The binder, an antibody Fv, covered a surface made mostly of loops on a Rieske domain-containing protein from Pseudomonadota. The patch mixed proline and aromatic rings with charged and polar side chains.

Target sequence: MSFERGIVLAQLDALQDPGALVVVPHPDEPFASILLTRKGDRIAAFRNKCPHAGYPLQRSDGRVMVQEGRYIVCAAHGASFGIEDGRCAGGPCNNGDALERIAIVVRDGVVRVA

Starting Fv: VH: QVQLQHSGGGLEQPGGSLRISCAASGFTLGNVYMSWVRQAPGKGLQWVSTIQTANGQTHYADSVRGRFTVSRDTSKNMVYLQMNSLRVEDTALYYCVKWDAKDVFWGQGTLVTVSS VL: DIQMTQSPATLSVSPGETVTLSCRASQSVENYLAWYRHKAGQAPMILVSGASNRASGAPARFSGSGYGTEFTLTITSLQSEDFAVYYCLQYKKVSLTFGQGTKVEVK

Predicted starting complex, target first:
């Protein structure tokens, strides 16, 4: 699934540093969600779909687990991914697995789809 | 483990009202979707409504919009369907359905009959 | 909005046979496709979610495949409890839509 260019995903100050946030740009498509990550000035976006089983990464309370300020940990099975590059770093994910990156721009404190 | 217990079905006249309920056990209403789906006699399944239990956001099929209201009570782990201005075509077995990215679970259904 | 079309409408087969059921979506649902079996007087039983992930508790003889608009459910070695109606459903959108069903009946 692709997202429309220019859609506002979040205000930058809504992201903890380091941190991650799940957003749903279109409420009627609950699984078309985007995982935003932040570490310093590095902001990244990924499709919120774990490559192992296709589940969203957040916990049932909506929070995303960030380990050691370095890894996003999938709540379903514990697979971990680099907070900046989205590449599998451990757990039940295959070699070469990665979160699907979504292009973004950050301007004037706003994160948008590019 | 996951159970969806229905109540509130029955017989009603056209233009009347009825509320049906779904009691959830084995999980907490939280970050899941709950839907009402119905099956008229001899027909296929038809989606009626969906509620996102975390924030209460609702969605309705065009055939019921303005007449039916889905709601939840998270403290009681309950989902409700308030059916107003009932029509004969609303006669069906109504299922409560719990779903998320992983799983879909169905209740046993409760029969709603609308006839004069 | 998203139309789901199943084929065939009815399938007459003998126990022990292998069958394949088809489901087509009017627009892409990616892999947000589930299959379930429905026997009269019982709650529907989920068989497959995510197009190809067999549900916990579903017998191993069920397998699903597909992506986008075309999907199949394969049942190997049909058992007596498999003579029922099978439905596909899409859950890409909160407005769930269903195929009209495939009735699998004993020859």
């Amino acid at each position: 699934m692709s997202f429309e260019r220019g859609i506002v995903l979040a205000q930058l100050d809504a992201l903890q540093d380091p941190g991650a946030l799940v957003v749903v740009p279109h409420p009627d498509e609950p699984f078309a969600s985007i995982l935003l990550t932040r570490k310093g000035d590095r902001i990244a976006a990924f499709r919120n779909k774990c490559p192992h089983a296709g589940y969203p990464l957040q916990r049932s309370d909506g929070r995303v687990m960030v380990q050691e300020g370095r890894y996003i940990v999938c709540a379903a099975h514990g697979a971990s991914f680099g907070i900046e590059d989205g590449r599998c770093a451990g757990g039940p994910c295959n070699n070469g697995d990665a979160l699907e990156r979504i292009a973004i721009v950050v301007r004037d404190g706003v994160v948008r789809v590019a | 483990q996951v159970q969806l217990q229905h109540s509130g079905g029955g017989l009603e006249q056209p233009g009347g009202s009825l509320r049906i309920s779904c009691a959830a056990s084995g999980f907490t209403l939280g970050n899941v979707y709950m839907s009402w789906v119905r099956q008229a006699p001899g027909k296929g399944l038809q989606w009626v409504s969906t509620i996102q239990t975390a924030n209460g956001q609702t969605h309705y099929a065009d055939s019921v919009r303005g007449r039916f209201t889905v709601s939840r009570d998270t403290s009681k782990n309950m989902v409700y369907l308030q059916m107003n201005s009932l029509r004969v075509e609303d006669t069906a077995l109504y299922y409560c359905v719990k779903w998320d990215a992983k799983d879909v679970f169905w209740g046993q259904g409760t029969l709603v009959t609308v006839s004069s | 909005d998203i139309q789901m079309t199943q084929s065939p409408a009815t399938l007459s087969v003998s126990p022990g046979e292998t069958v394949t059921l088809s489901c087509r979506a009017s627009q892409s649902v990616e892999n947000y496709l589930a299959w379930y079996r429905h026997k009269a007087g019982q709650a529907p039983m989920i068989l497959v979610s995510g197009a190809s992930n067999r549900a916990s508790g579903a017998p191993a003889r069920f397998s699903g495949s597909g992506y986008g608009t075309e999907f199949t459910l394969t049942i190997t070695s049909l058992q007596s409890e498999d003579f029922a109606v099978y439905y596909c459903l899409q859950y890409k959108k909160v407005s769930l839509t269903f195929g009209q069903g495939t009735k699998v009946e004993v020859k």

All structures and binding outcomes here were predicted, with no affinity measurements behind them. H: and L: mark the binder's heavy and light chains, target residues have no prefix, and numbering is sequential along each chain.

In the starting model, H:W99, H:A101, L:Y32 and L:Y91 gathered around target F31. Nearby, H:Y33 lay against P30, L:K93 met E29, and L:V94 shared a backbone hydrogen bond with D28.

## Design 1: H:A101F and L:Y32L

Set against the starting Fv, the H:A101F and L:Y32L variant was predicted to bind far better. In CDR-H3, phenylalanine kept alanine's contacts with F31 and P56 and also reached Y55, plausibly filling space between these rings. In CDR-L1, leucine stayed against F31 but gave up tyrosine's hydrogen bond to its backbone. Elsewhere, H:N31 gained contact with D61 and G62, and H:Q57 with P27. This comparison could not divide the credit, and both substitutions entered the working design.

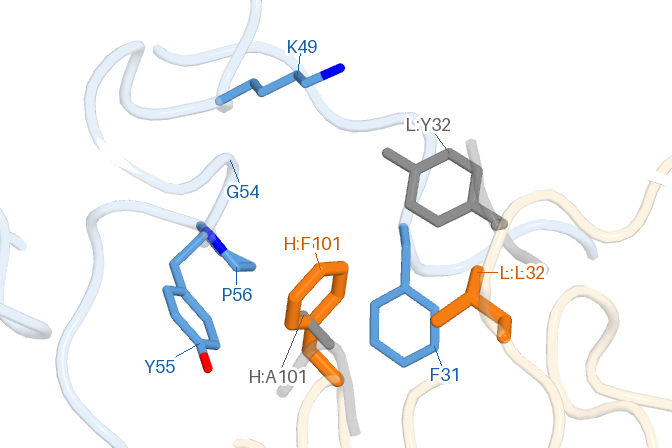
H:A101F and L:Y32L beside target F31, Y55 and P56, with old side chains gray, new ones orange and target residues blue. Only one of the repeated predictions is pictured each time, with dashes for its possible hydrogen bonds; the discussion ignores those that don't recur across predictions.

## Design 2: H:Y33K and H:H59F

Predicted binding with H:Y33K and H:H59F seemed level with the working design. Lysine in CDR-H1 rested on P30 as tyrosine had, perhaps because its methylene chain could stand in for the ring. In CDR-H2, phenylalanine kept histidine's contact with P27 and added D28. Neither substitution was kept.

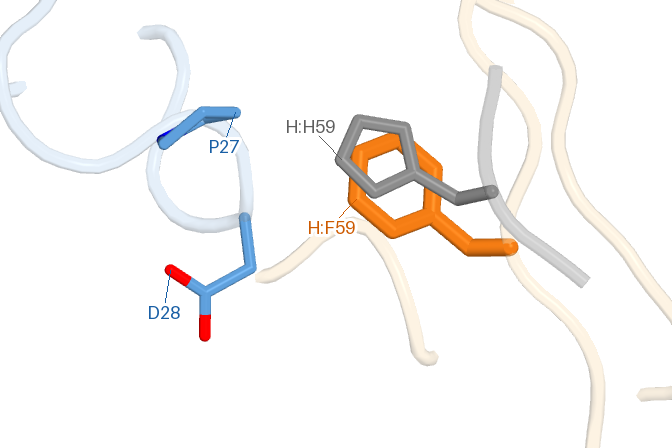
H:H59F beside target P27 and D28.

## Design 3: H:Q52K and H:K102F

The modelled interface with H:Q52K and H:K102F came out better than that of the working design. In CDR-H2, lysine grazed V24, where glutamine had lacked a consistent partner. In CDR-H3, phenylalanine retained the contact with Y55 and extended to P56. An aromatic ring may suit that tyrosine and proline surface better than a flexible, charged lysine, but neither substitution was tested alone. Both were carried forward.

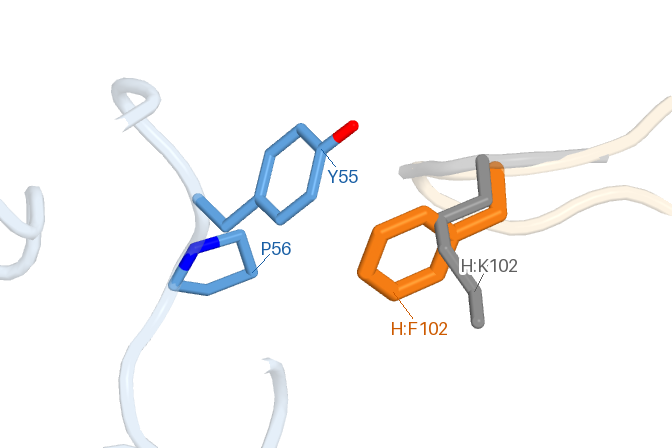
H:K102F with target Y55 and P56.

## Design 4: H:G30S

Carrying H:G30S, the binder was expected to hold the target about as well as the working design. This CDR-H1 glycine had made no lasting contact, and serine only brushed S60 and D61, apparently too lightly to matter. Glycine stayed.

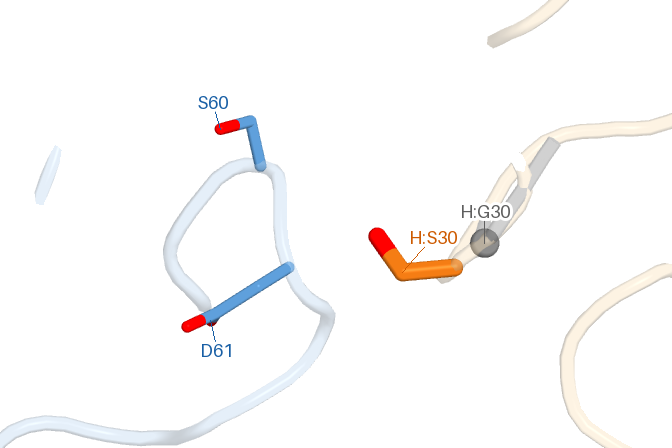
H:G30S near target S60 and D61.

## Design 5: H:Q57F and H:F101P

Compared with the working design, the H:Q57F and H:F101P variant had far inferior predicted binding. H:Q57 in CDR-H2 had lain against P27, and H:F101 against F31, Y55 and P56. The variant could not be placed reliably on the target, so its contacts were unknown. Proline removes the aromatic ring and constrains the backbone, which might have disturbed CDR-H3, although H:Q57F could also have contributed. Both were dropped.

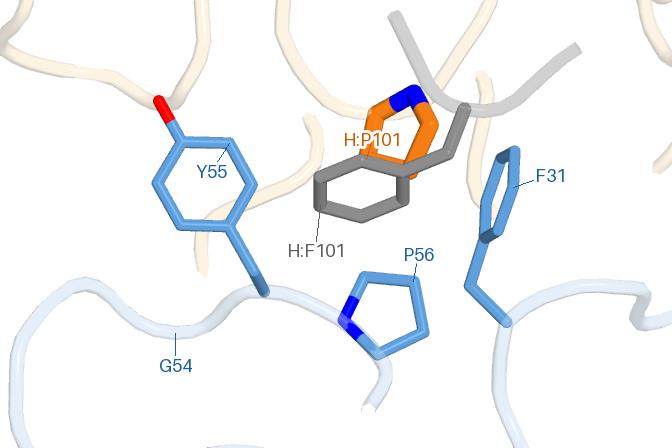
H:F101P with target F31, Y55 and P56.

## Design 6: H:F101I

Computed binding strength for H:F101I was far lower than for the working design. Isoleucine still met F31 and P56 but no longer reached Y55. This single substitution suggested that hydrophobicity was not enough here, and that the length and flat face of the ring mattered. Phenylalanine was retained.

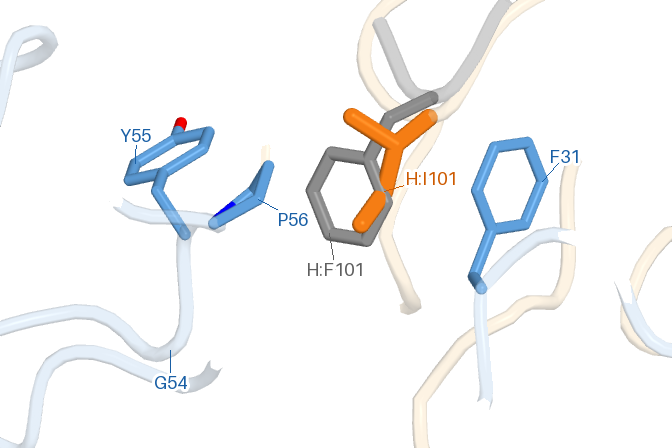
H:F101I beside target F31, Y55 and P56.

## Design 7: L:N31Q

With L:N31Q, the predicted interface improved on the working design. This CDR-L1 asparagine had hydrogen-bonded to K49 in the starting model but by now had no stable partner. Glutamine, one methylene longer, just reached A53 and G54. The extra length may have brought its amide toward the target backbone, though such light contact did not fully explain the gain. L:N31Q joined the working design.

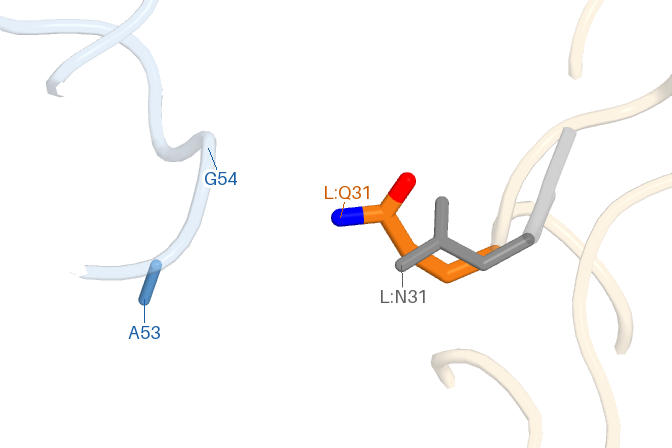
L:N31Q near target A53 and G54.

## Design 8: H:F101G

The binder carrying H:F101G was predicted to interact far more weakly than the working design. No dependable bound arrangement emerged. Glycine offers no side chain to lay against F31, Y55 and P56, and it may also have loosened CDR-H3. The substitution was discarded.

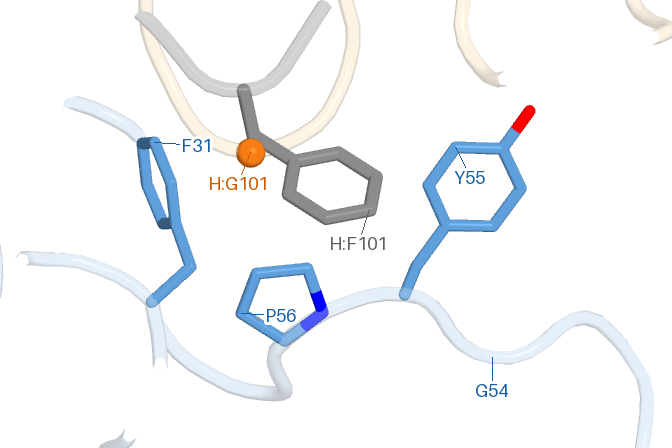
H:F101G with target F31, Y55 and P56.

## Design 9: H:Q57N and H:F101D

Against the working design, the H:Q57N and H:F101D variant fared far worse in predicted binding. Its position on the target was too uncertain to assign contacts. Asparagine shortened the side chain that had met P27, while aspartate put a charge where a ring had lain among F31, Y55 and P56. Burying a carboxylate there would probably be costly, but the two effects were not separated. Neither substitution was adopted.

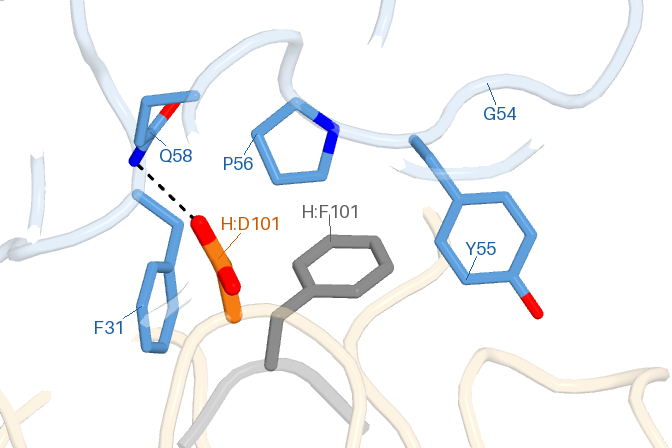
H:F101D with target F31, Y55, P56 and Q58.

## Design 10: L:K93R

Modelled binding for L:K93R appeared about equal to that of the working design. The CDR-L3 lysine had rested against E29, and arginine formed a salt bridge with it. Surface ion pairs often yield little because both partners must shed water, which may have applied here. Lysine remained.

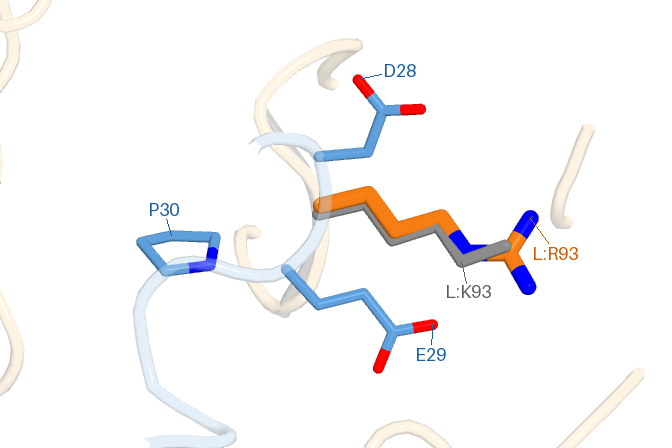
L:K93R beside target D28, E29 and P30.

## Design 11: H:D100S

The computed interface for H:D100S was on a par with the working design. Aspartate and serine both merely skimmed F31, suggesting that the charge at this CDR-H3 position contributed little. The substitution was not carried forward.

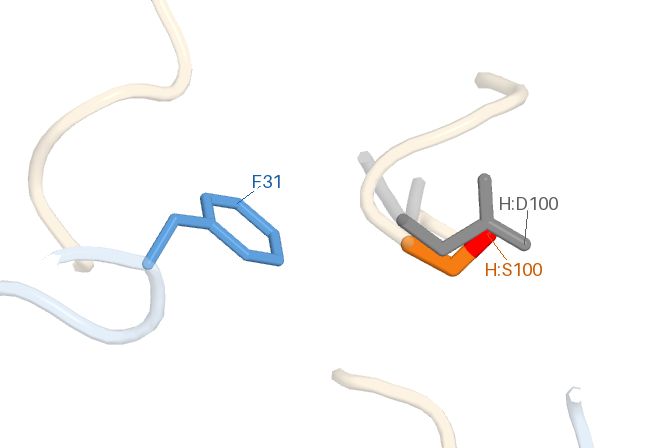
H:D100S near target F31.

## Design 12: L:Y91Q

With L:Y91Q, the binder's predicted interaction was far weaker than that of the working design. The CDR-L3 tyrosine had packed against F31, whereas glutamine made only glancing contact with P30 and F31. H:N31 also lost its hydrogen bond to the S60 backbone. New salt bridges from L:K93 to D28 and E29 did not compensate, which suggested that aromatic packing around F31 was worth more than those charge pairs. Tyrosine was kept.

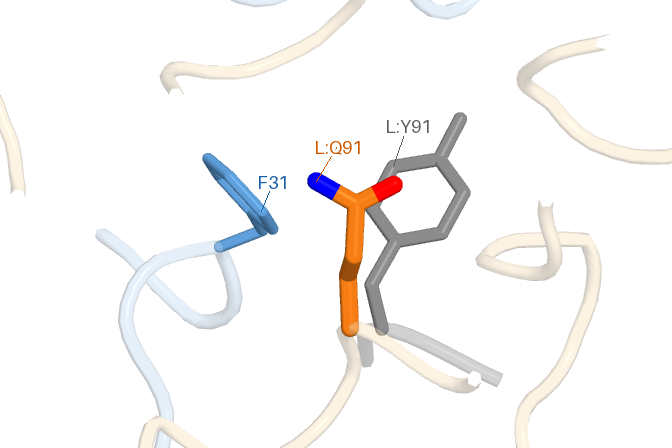
L:Y91Q beside target F31.

## Design 13: L:K92W

When the L:K92W variant was compared with the working design, its predicted binding was superior. Lysine in CDR-L3 had only brushed M1, D28, E29 and P30. Tryptophan settled against M1, F31 and A32, a nonpolar group that plausibly suited its broad ring.

CDR-L1 may have supplied part of the gain: L:E30 formed salt bridges with R47 and K49, and L:Q31 hydrogen-bonded to the A53 backbone. H:N31 lost contact with D61. L:K92W entered the working design.

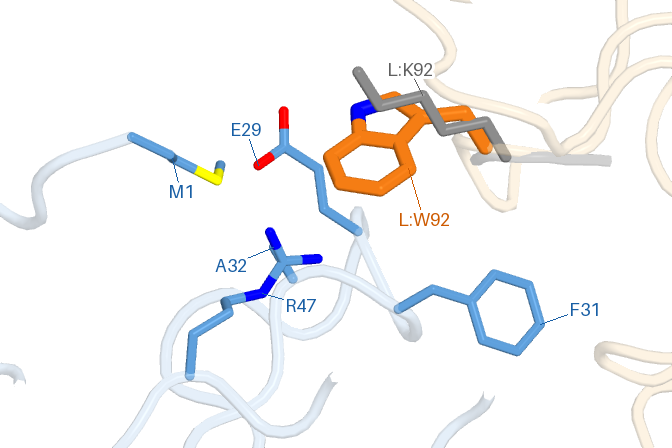
L:K92W with target M1, F31, A32 and R47.

## Design 14: H:F101A and L:W92K

Expected binding strength with H:F101A and L:W92K fell far below that of the working design. Both substitutions restored starting residues. Alanine kept F31 and P56 but lost Y55, while lysine traded the packing on M1, F31 and A32 for faint contact with D28, E29 and P30. The L:E30 salt bridges and the hydrogen bond from H:N31 to S60 also disappeared. Earlier single substitutions suggested that both reversions contributed, and neither was kept.

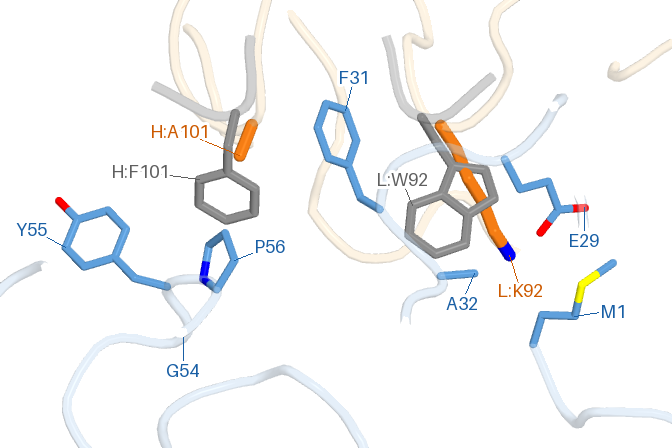
L:W92K and H:F101A with target M1, F31, A32, Y55 and P56.

## Design 15: H:F101Y and L:W92Y

The predicted interface with H:F101Y and L:W92Y was worse than that of the working design. H:Y101 preserved the packing on F31, Y55 and P56 and added a hydrogen bond to the G54 backbone. L:Y92, however, lay against E29 instead of M1, F31 and A32. L:E30 lost its salt bridge with K49, while H:N31 regained D61. These contacts pointed to the loss of tryptophan as the likelier cause, but H:F101Y was never tested alone. Both were set aside.

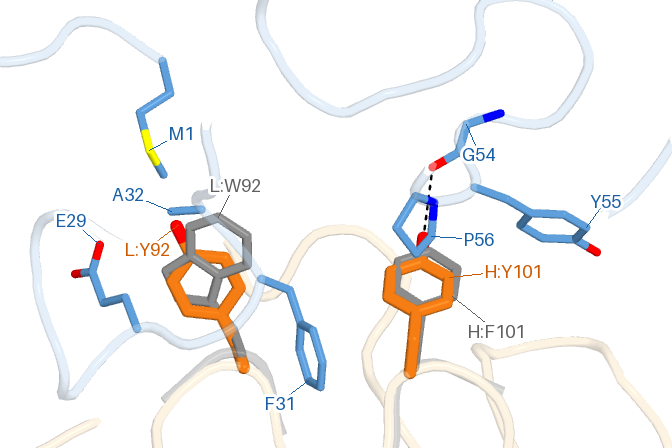
L:W92Y and H:F101Y with target M1, E29, F31, G54 and Y55.

## The resulting binder

The best design overall carried H:Q52K, H:A101F, H:K102F, L:N31Q, L:Y32L and L:K92W. It was predicted to bind far better than the starting Fv, and its interface was modelled with confidence.

Final Fv: VH: QVQLQHSGGGLEQPGGSLRISCAASGFTLGNVYMSWVRQAPGKGLQWVSTIKTANGQTHYADSVRGRFTVSRDTSKNMVYLQMNSLRVEDTALYYCVKWDFFDVFWGQGTLVTVSS VL: DIQMTQSPATLSVSPGETVTLSCRASQSVEQLLAWYRHKAGQAPMILVSGASNRASGAPARFSGSGYGTEFTLTITSLQSEDFAVYYCLQYWKVSLTFGQGTKVEVK

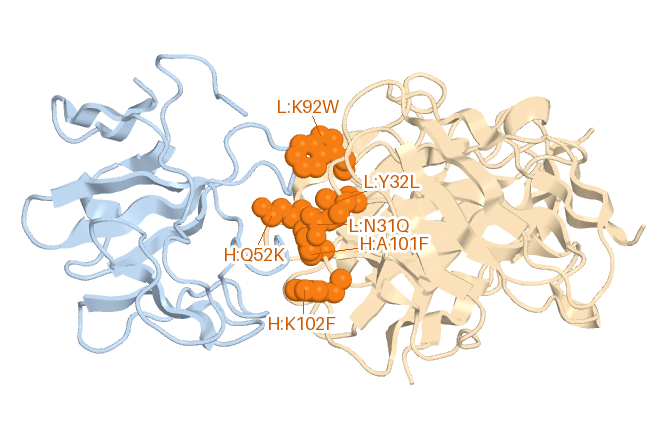
The whole final complex, with the target pale blue, the binder pale orange and side chains that differ from the start as orange spheres.

## What the predictions favored

The predictions favored large aromatic side chains around target F31 and the neighboring Y55 and P56. The clearest cases were phenylalanine at H:101, spanning those rings, and tryptophan at L:92, covering M1, F31 and A32. Tyrosine at L:91 was strongly preferred to glutamine, although it was not among the final model's contacts. H:F102 on Y55 and L:L32 on F31 fitted the same nonpolar pattern, but each arrived with another substitution. H:W99 and L:V94 held the stretch from D28 to F31 and were never varied.

Among polar positions, glutamine was favored over asparagine at L:31, where it ultimately hydrogen-bonded to the A53 backbone. The final model also paired L:E30 with R47 and K49, framework L:Y67 with K49, and H:N31 with the S60 backbone.

The main thing to avoid was a nonaromatic residue at H:101, since every design that replaced its phenylalanine with one was predicted to bind far worse. Light polar touches at H:30 or H:100 and an added salt bridge at L:93 made little difference. Above all, the predictions favored keeping the aromatic packing intact.